User: The target is a cytochrome c domain-containing protein from Alphaproteobacteria: MFLSIIILPQVIKADDLFDLGKKIFLEKGNCTTCHTLNDANSYGNVGPNLDEIKPDIARILLAVTNGIGVMPSYEGELSKSEIIAVATYVAQITN
The starting design is a 78-residue minibinder: MSDKYADKIMKALLEMGKLGKPDNKKVAEKMTKFMNKYADGKDPSDEEFKKFLQDLAKLLPPEARRPFELFIPYLLNN

This is the structural model for those sequences.
């Protein structure tokens, strides 16, 4: 009974890009301290509310890669795949 | 996926933003599907990567599609 859940193939895989992006948002990217994003239970108010501004993926990529204002650059901190993952996650959940 | 393809994807997404305003939700969904397919450390073939970029072009406004499609060979050759 209790192990039959393991056979559910459609549930979230650990290597799903969406899950990786959310994990980076919560942990390695430390985005929750500054941003509001309801899906991540993030309510920081130093930076923009991402649910409100609904940034396009290109804008997110530039901001995470280069930094903007008080937001630090994550180049060298996150790999290119990790930057794509977090940008894709934010774009997907806000748009 | 190797850093080479991740770099090319980043360049492609930035070019899409310059050329037009793609459907961000559909771009994110297409990105998730494609990258999950290669999450096991396998790289796509050049043909499969080209097809992916062509599918992304369809998510641009009509006037931006041809300029993006002309950018694709540049990405493939670098």
Where do they meet?

Advisor: Binder helix 1 lies against target L61, L62, K80 and I84. Helix 2 runs from target I57 and N95 past Q92 to L17 and the acidic D15 and D16. All structures and effects on binding described here are computed, not measured.

User: What does I9F/T32Y do?

Advisor: This variant is predicted to diminish binding relative to the start. Binder Y32 keeps threonine's hydrogen bond to target Q92 and adds packing on F18 and T88, but binder F9 only grazes target I84, where isoleucine packs. Either ring could be responsible, and neither is kept.

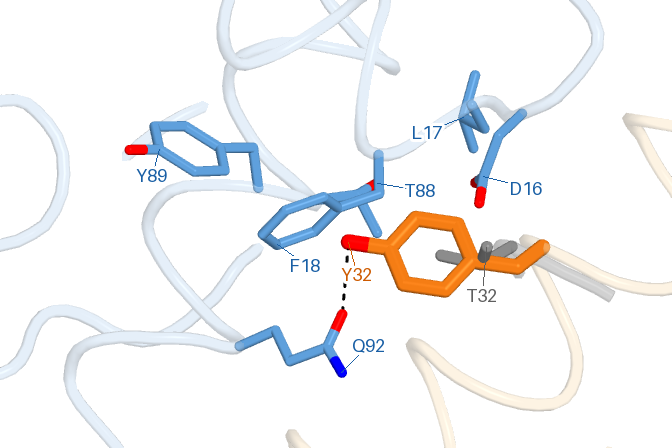
T32Y near target L17, F18, T88 and Q92, with the old side chain gray, the new one orange and the target blue. Each close-up shows one of several predicted models, with close polar atoms joined by dashes; the discussion ignores those that don't recur across predictions.

User: What about T32I/A39N?

Advisor: The pair is predicted to boost binding and becomes the current lead. Binder I32 gives up the hydrogen bond to target Q92 but extends its packing from L17 to F18, T88 and Q92, plausibly suiting this largely nonpolar patch. In the binder's loop, N39 touches target A14 and hydrogen-bonds to the D15 backbone. The two edits' contributions cannot be separated.

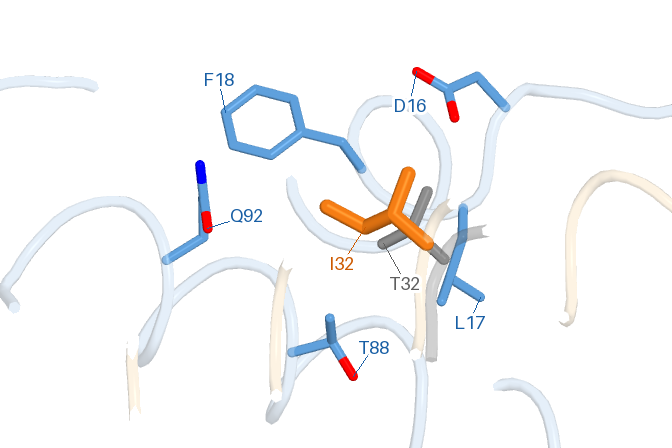
T32I beside target L17, F18, T88 and Q92.

User: How does D3E/M31L fare on top of that?

Advisor: It is expected to enhance affinity, so both edits join the current lead. Binder D3 hardly reaches target K80, whereas E3, one carbon longer, packs on it and hydrogen-bonds to S81 and to both residues' backbones. Binder L31, like methionine, only skims the target. The contacts point toward glutamate's reach, though neither edit is tested alone.

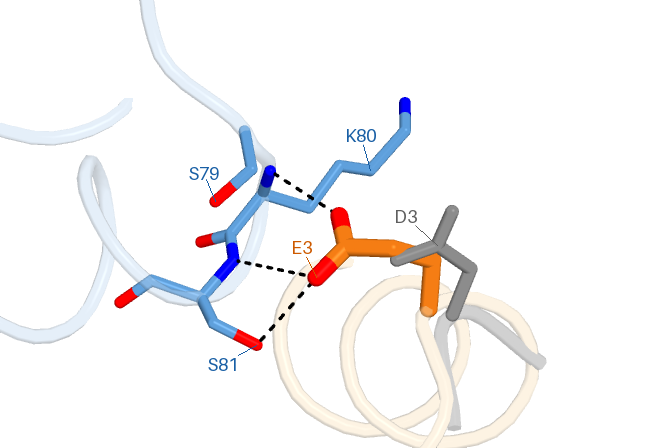
D3E beside target S79, K80 and S81.

User: And N24Q?

Advisor: This edit is predicted to be advantageous and is carried forward. Like asparagine, binder Q24 packs on target D56 and hydrogen-bonds to the I57 backbone. It also reaches target N95, which binder K25 releases. The longer amide probably spans this site more comfortably.

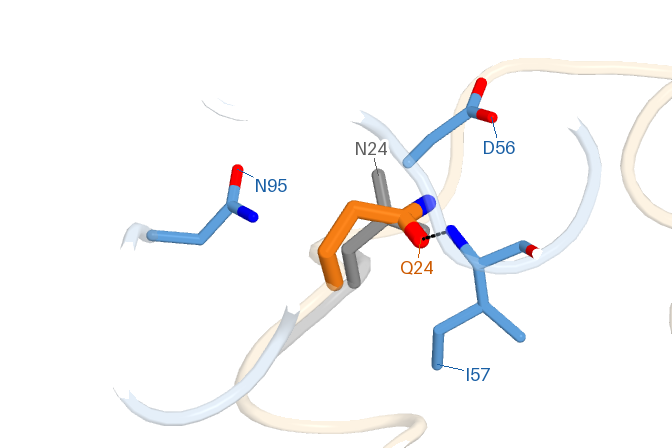
N24Q among target D56, I57 and N95.

User: What happens with A6V?

Advisor: It is predicted to be tolerated, without a gain, so alanine stays. Binder V6 packs on the same target residues, K80 and S81. Nearby, binder E3 loses its hydrogen bonds to their backbones, while binder K25 gains one to the target N95 backbone, perhaps offsetting the loss.

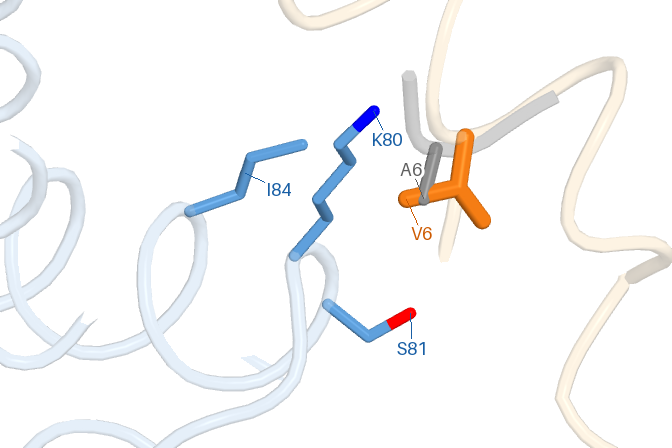
A6V next to target K80, S81 and I84.

User: Does K25H change anything?

Advisor: Affinity is expected to stay about the same, and the current lead keeps lysine. Either binder residue hydrogen-bonds to the backbone of target Q92, and histidine's added packing there brings no evident benefit.

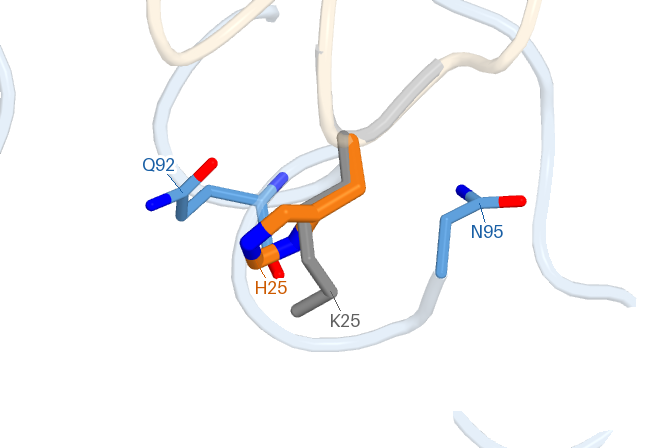
K25H near target Q92 and N95.

User: What about L13F/I32Y?

Advisor: This variant is predicted to be damaging and is set aside. Binder F13 rests on target I57 instead of L61, and binder V27 loses its own I57 contact. Binder Y32 adds target Q92 to isoleucine's partners, but the hydrogen bond from binder N36 to target D16 disappears. The rings may be displacing their neighbours.

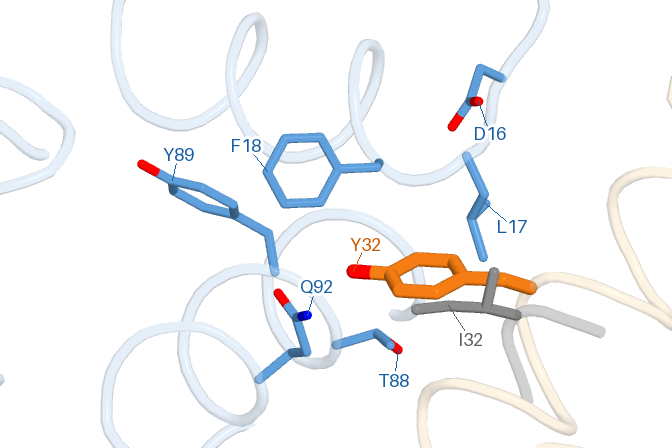
I32Y beside target D16, L17, F18, T88 and Q92.

User: How does E3K/Q24M compare with the current lead?

Advisor: It is expected to reduce affinity sharply and is dropped. Binder K3 has none of glutamate's steady contacts, and its positive charge may be unwelcome near target K80. Binder M24 packs on target D56, I57, A91 and N95 but loses the I57 backbone hydrogen bond. Two polar anchors go at once, which could explain the size of the effect.

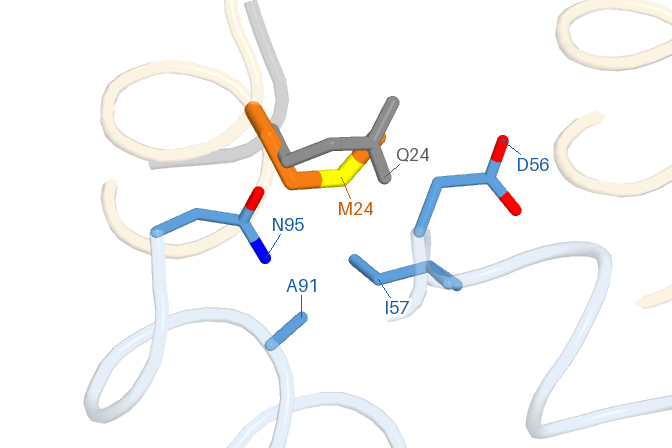
Q24M among target D56, I57, A91 and N95.

User: And I9F/I32D?

Advisor: The combination is predicted to diminish binding, so the current lead stands. Binder F9 again makes scant contact with target I84. Binder D32 gains a hydrogen bond to the target F18 backbone, but stops packing on F18 and T88 and puts a negative charge close to D16. Repulsion and lost nonpolar contact are both plausible costs.

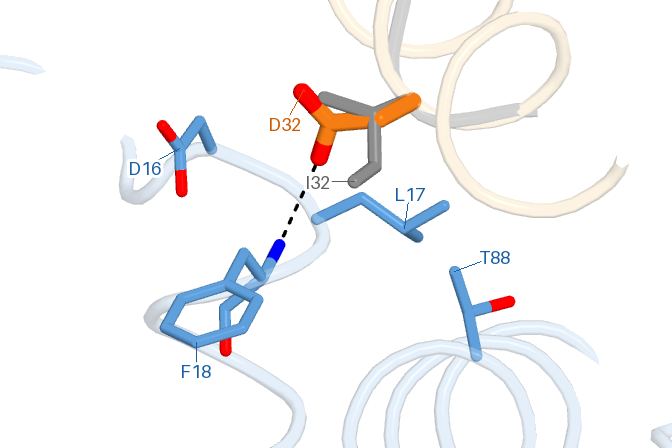
I32D near target D16, L17, F18 and T88.

User: What does L31F do?

Advisor: This single edit is predicted to be highly damaging, and leucine stays. Binder L31 only brushes target L17, I57 and T88; F31 brushes L17 and T88, while binder M35 loses target I84. Such small changes hardly explain the result. The ring may disturb how the binder's helices sit.

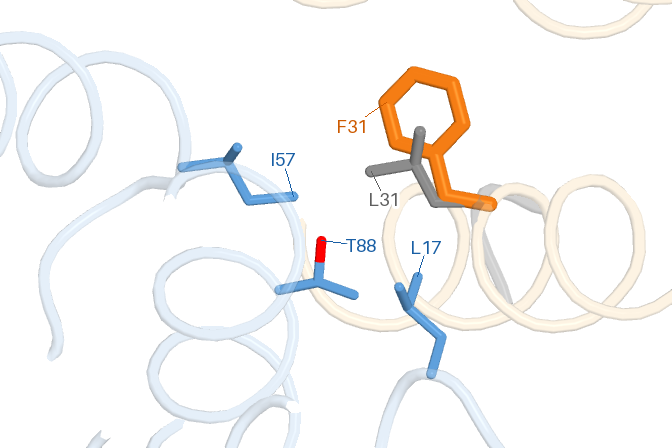
L31F near target L17, I57 and T88.

User: What about A6L/I32M?

Advisor: Together they are expected to reduce affinity, and neither is adopted. Binder M32 keeps isoleucine's partners and adds target Q92. Binder L6 still touches target K80 and S81, but binder E3 trades its hydrogen bonds there for a salt bridge with K80. Crowding by leucine or methionine's flexibility could be the cause.

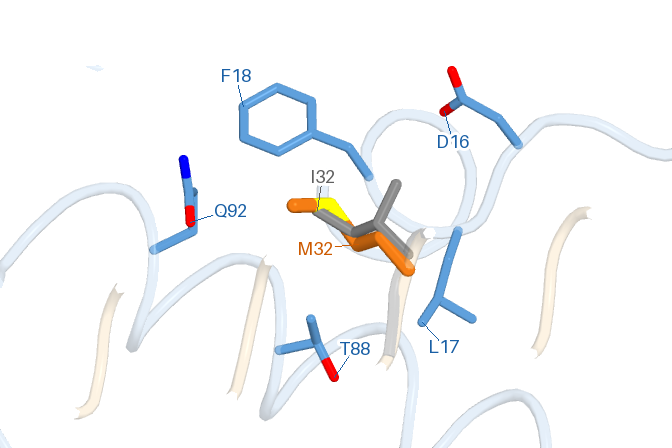
I32M beside target L17, F18, T88 and Q92.

User: How does E3V/K25M fare?

Advisor: It is predicted to diminish binding, leaving the current lead in place. Binder V3, short and nonpolar, loses all steady contact with target K80 and S81. Binder M25 packs on target N95 in place of lysine's hydrogen bond to the Q92 backbone. Lost polar contacts are a likely reason.

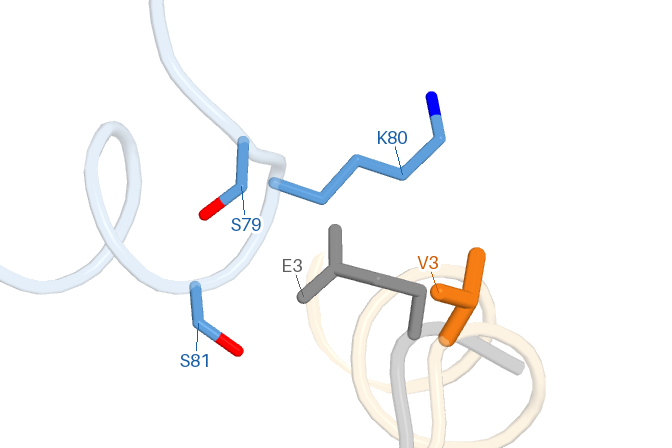
E3V near target S79, K80 and S81.

User: And A6I/V27P?

Advisor: This variant is predicted to diminish binding greatly and is discarded. Binder I6 retains alanine's partners, while binder E3 loses its hydrogen bonds to the target backbone. Binder P27 lacks valine's packing on target I57. Proline also tends to disrupt helices, making it the likelier culprit, although it is not tested alone.

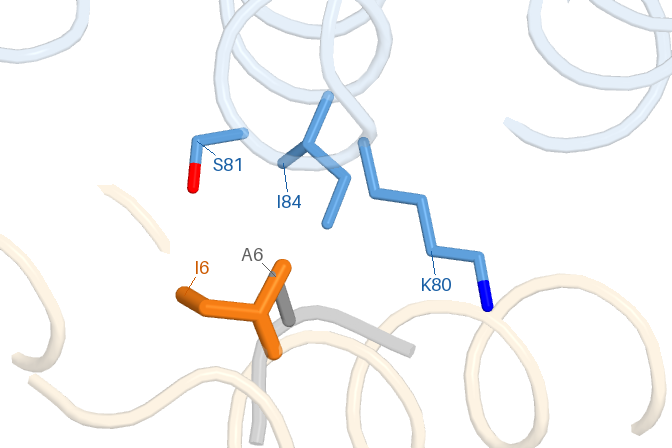
A6I next to target K80, S81 and I84.

User: What does L14I do?

Advisor: It is predicted to be tolerated, with no advantage, so leucine remains. Binder I14 loses target A58 but still covers L61 and L62, which appears sufficient on this hydrophobic surface.

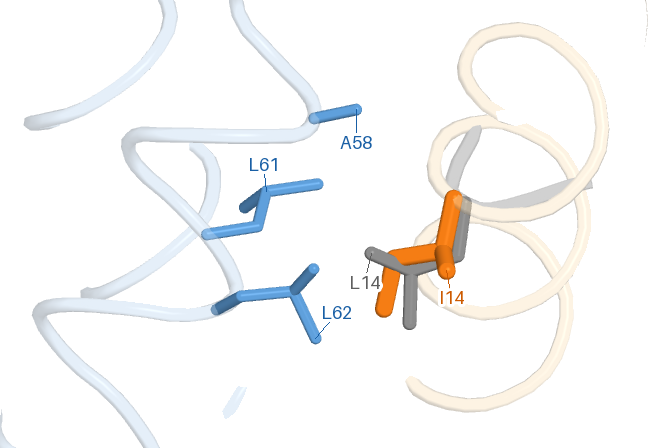
L14I against target A58, L61 and L62.

User: What about M1V/Q24Y?

Advisor: The pair is expected to reduce affinity substantially and is not kept. Binder residue 1 scarcely meets target S81 either way. Binder Y24 retains only target D56, losing N95 and the I57 backbone hydrogen bond, and binder K25, V27 and A28 lose contacts too. This suggests the ring unseats that stretch of helix 2.

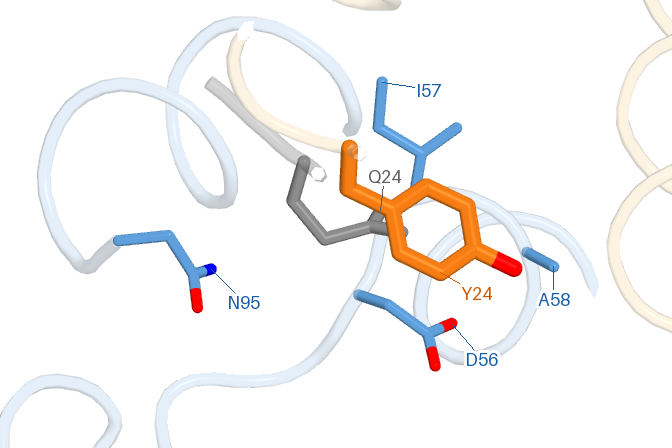
Q24Y near target D56, I57 and N95.

User: And L14V/E29D?

Advisor: Binding is predicted to be essentially unchanged, so the current lead holds. Binder V14 keeps only target L62 of leucine's three partners, while binder D29 hydrogen-bonds to target Q92, which glutamate merely grazes. The effects may cancel, or both may be small.

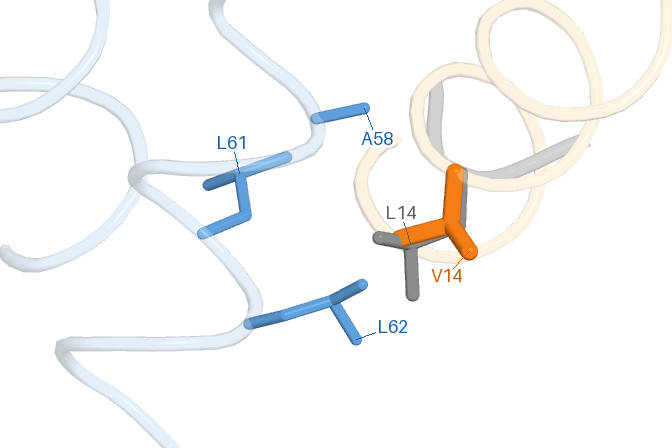
L14V near target A58, L61 and L62.

User: Which design comes out best?

Advisor: The one carrying D3E/N24Q/M31L/T32I/A39N is predicted to bind far better than the start, with a confidently modelled interface: MSEKYADKIMKALLEMGKLGKPDQKKVAEKLIKFMNKYNDGKDPSDEEFKKFLQDLAKLLPPEARRPFELFIPYLLNN

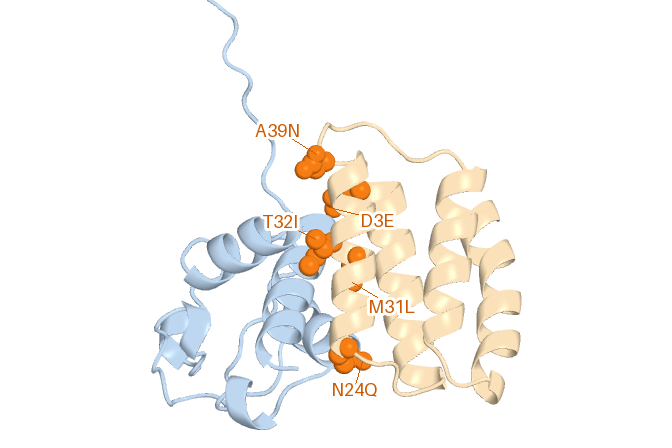
The final complex, with the target pale blue, the binder pale orange and side chains that differ from the start as orange spheres.

User: So what does this target want from a binder?

Advisor: The predictions favor an aliphatic centre flanked by polar anchors. Binder I9, M10, L13 and L14 cover the target surface around L61, L62 and I84, binder V27 meets target I57, and binder I32 and M35 pack around target L17. At the edges, they favor binder glutamate at 3 for target K80 and S81, and glutamine at 24 for the target I57 backbone. Binder D7 keeps its salt bridge to target K80, and binder N36 its hydrogen bonds to target D16 and L17, though neither is varied. Binder position 6 accepts alanine or valine, 14 several branched aliphatic residues, and 25 lysine or histidine.

The predictions disfavor phenylalanine at binder position 31 most directly. On the evidence of paired edits, they also argue against aromatic rings at 9, 13, 24 and 32, proline at 27, negative charge at 32, and giving up the hydrogen bonds at 3 and 24. Touching more target residues does not by itself improve predicted binding.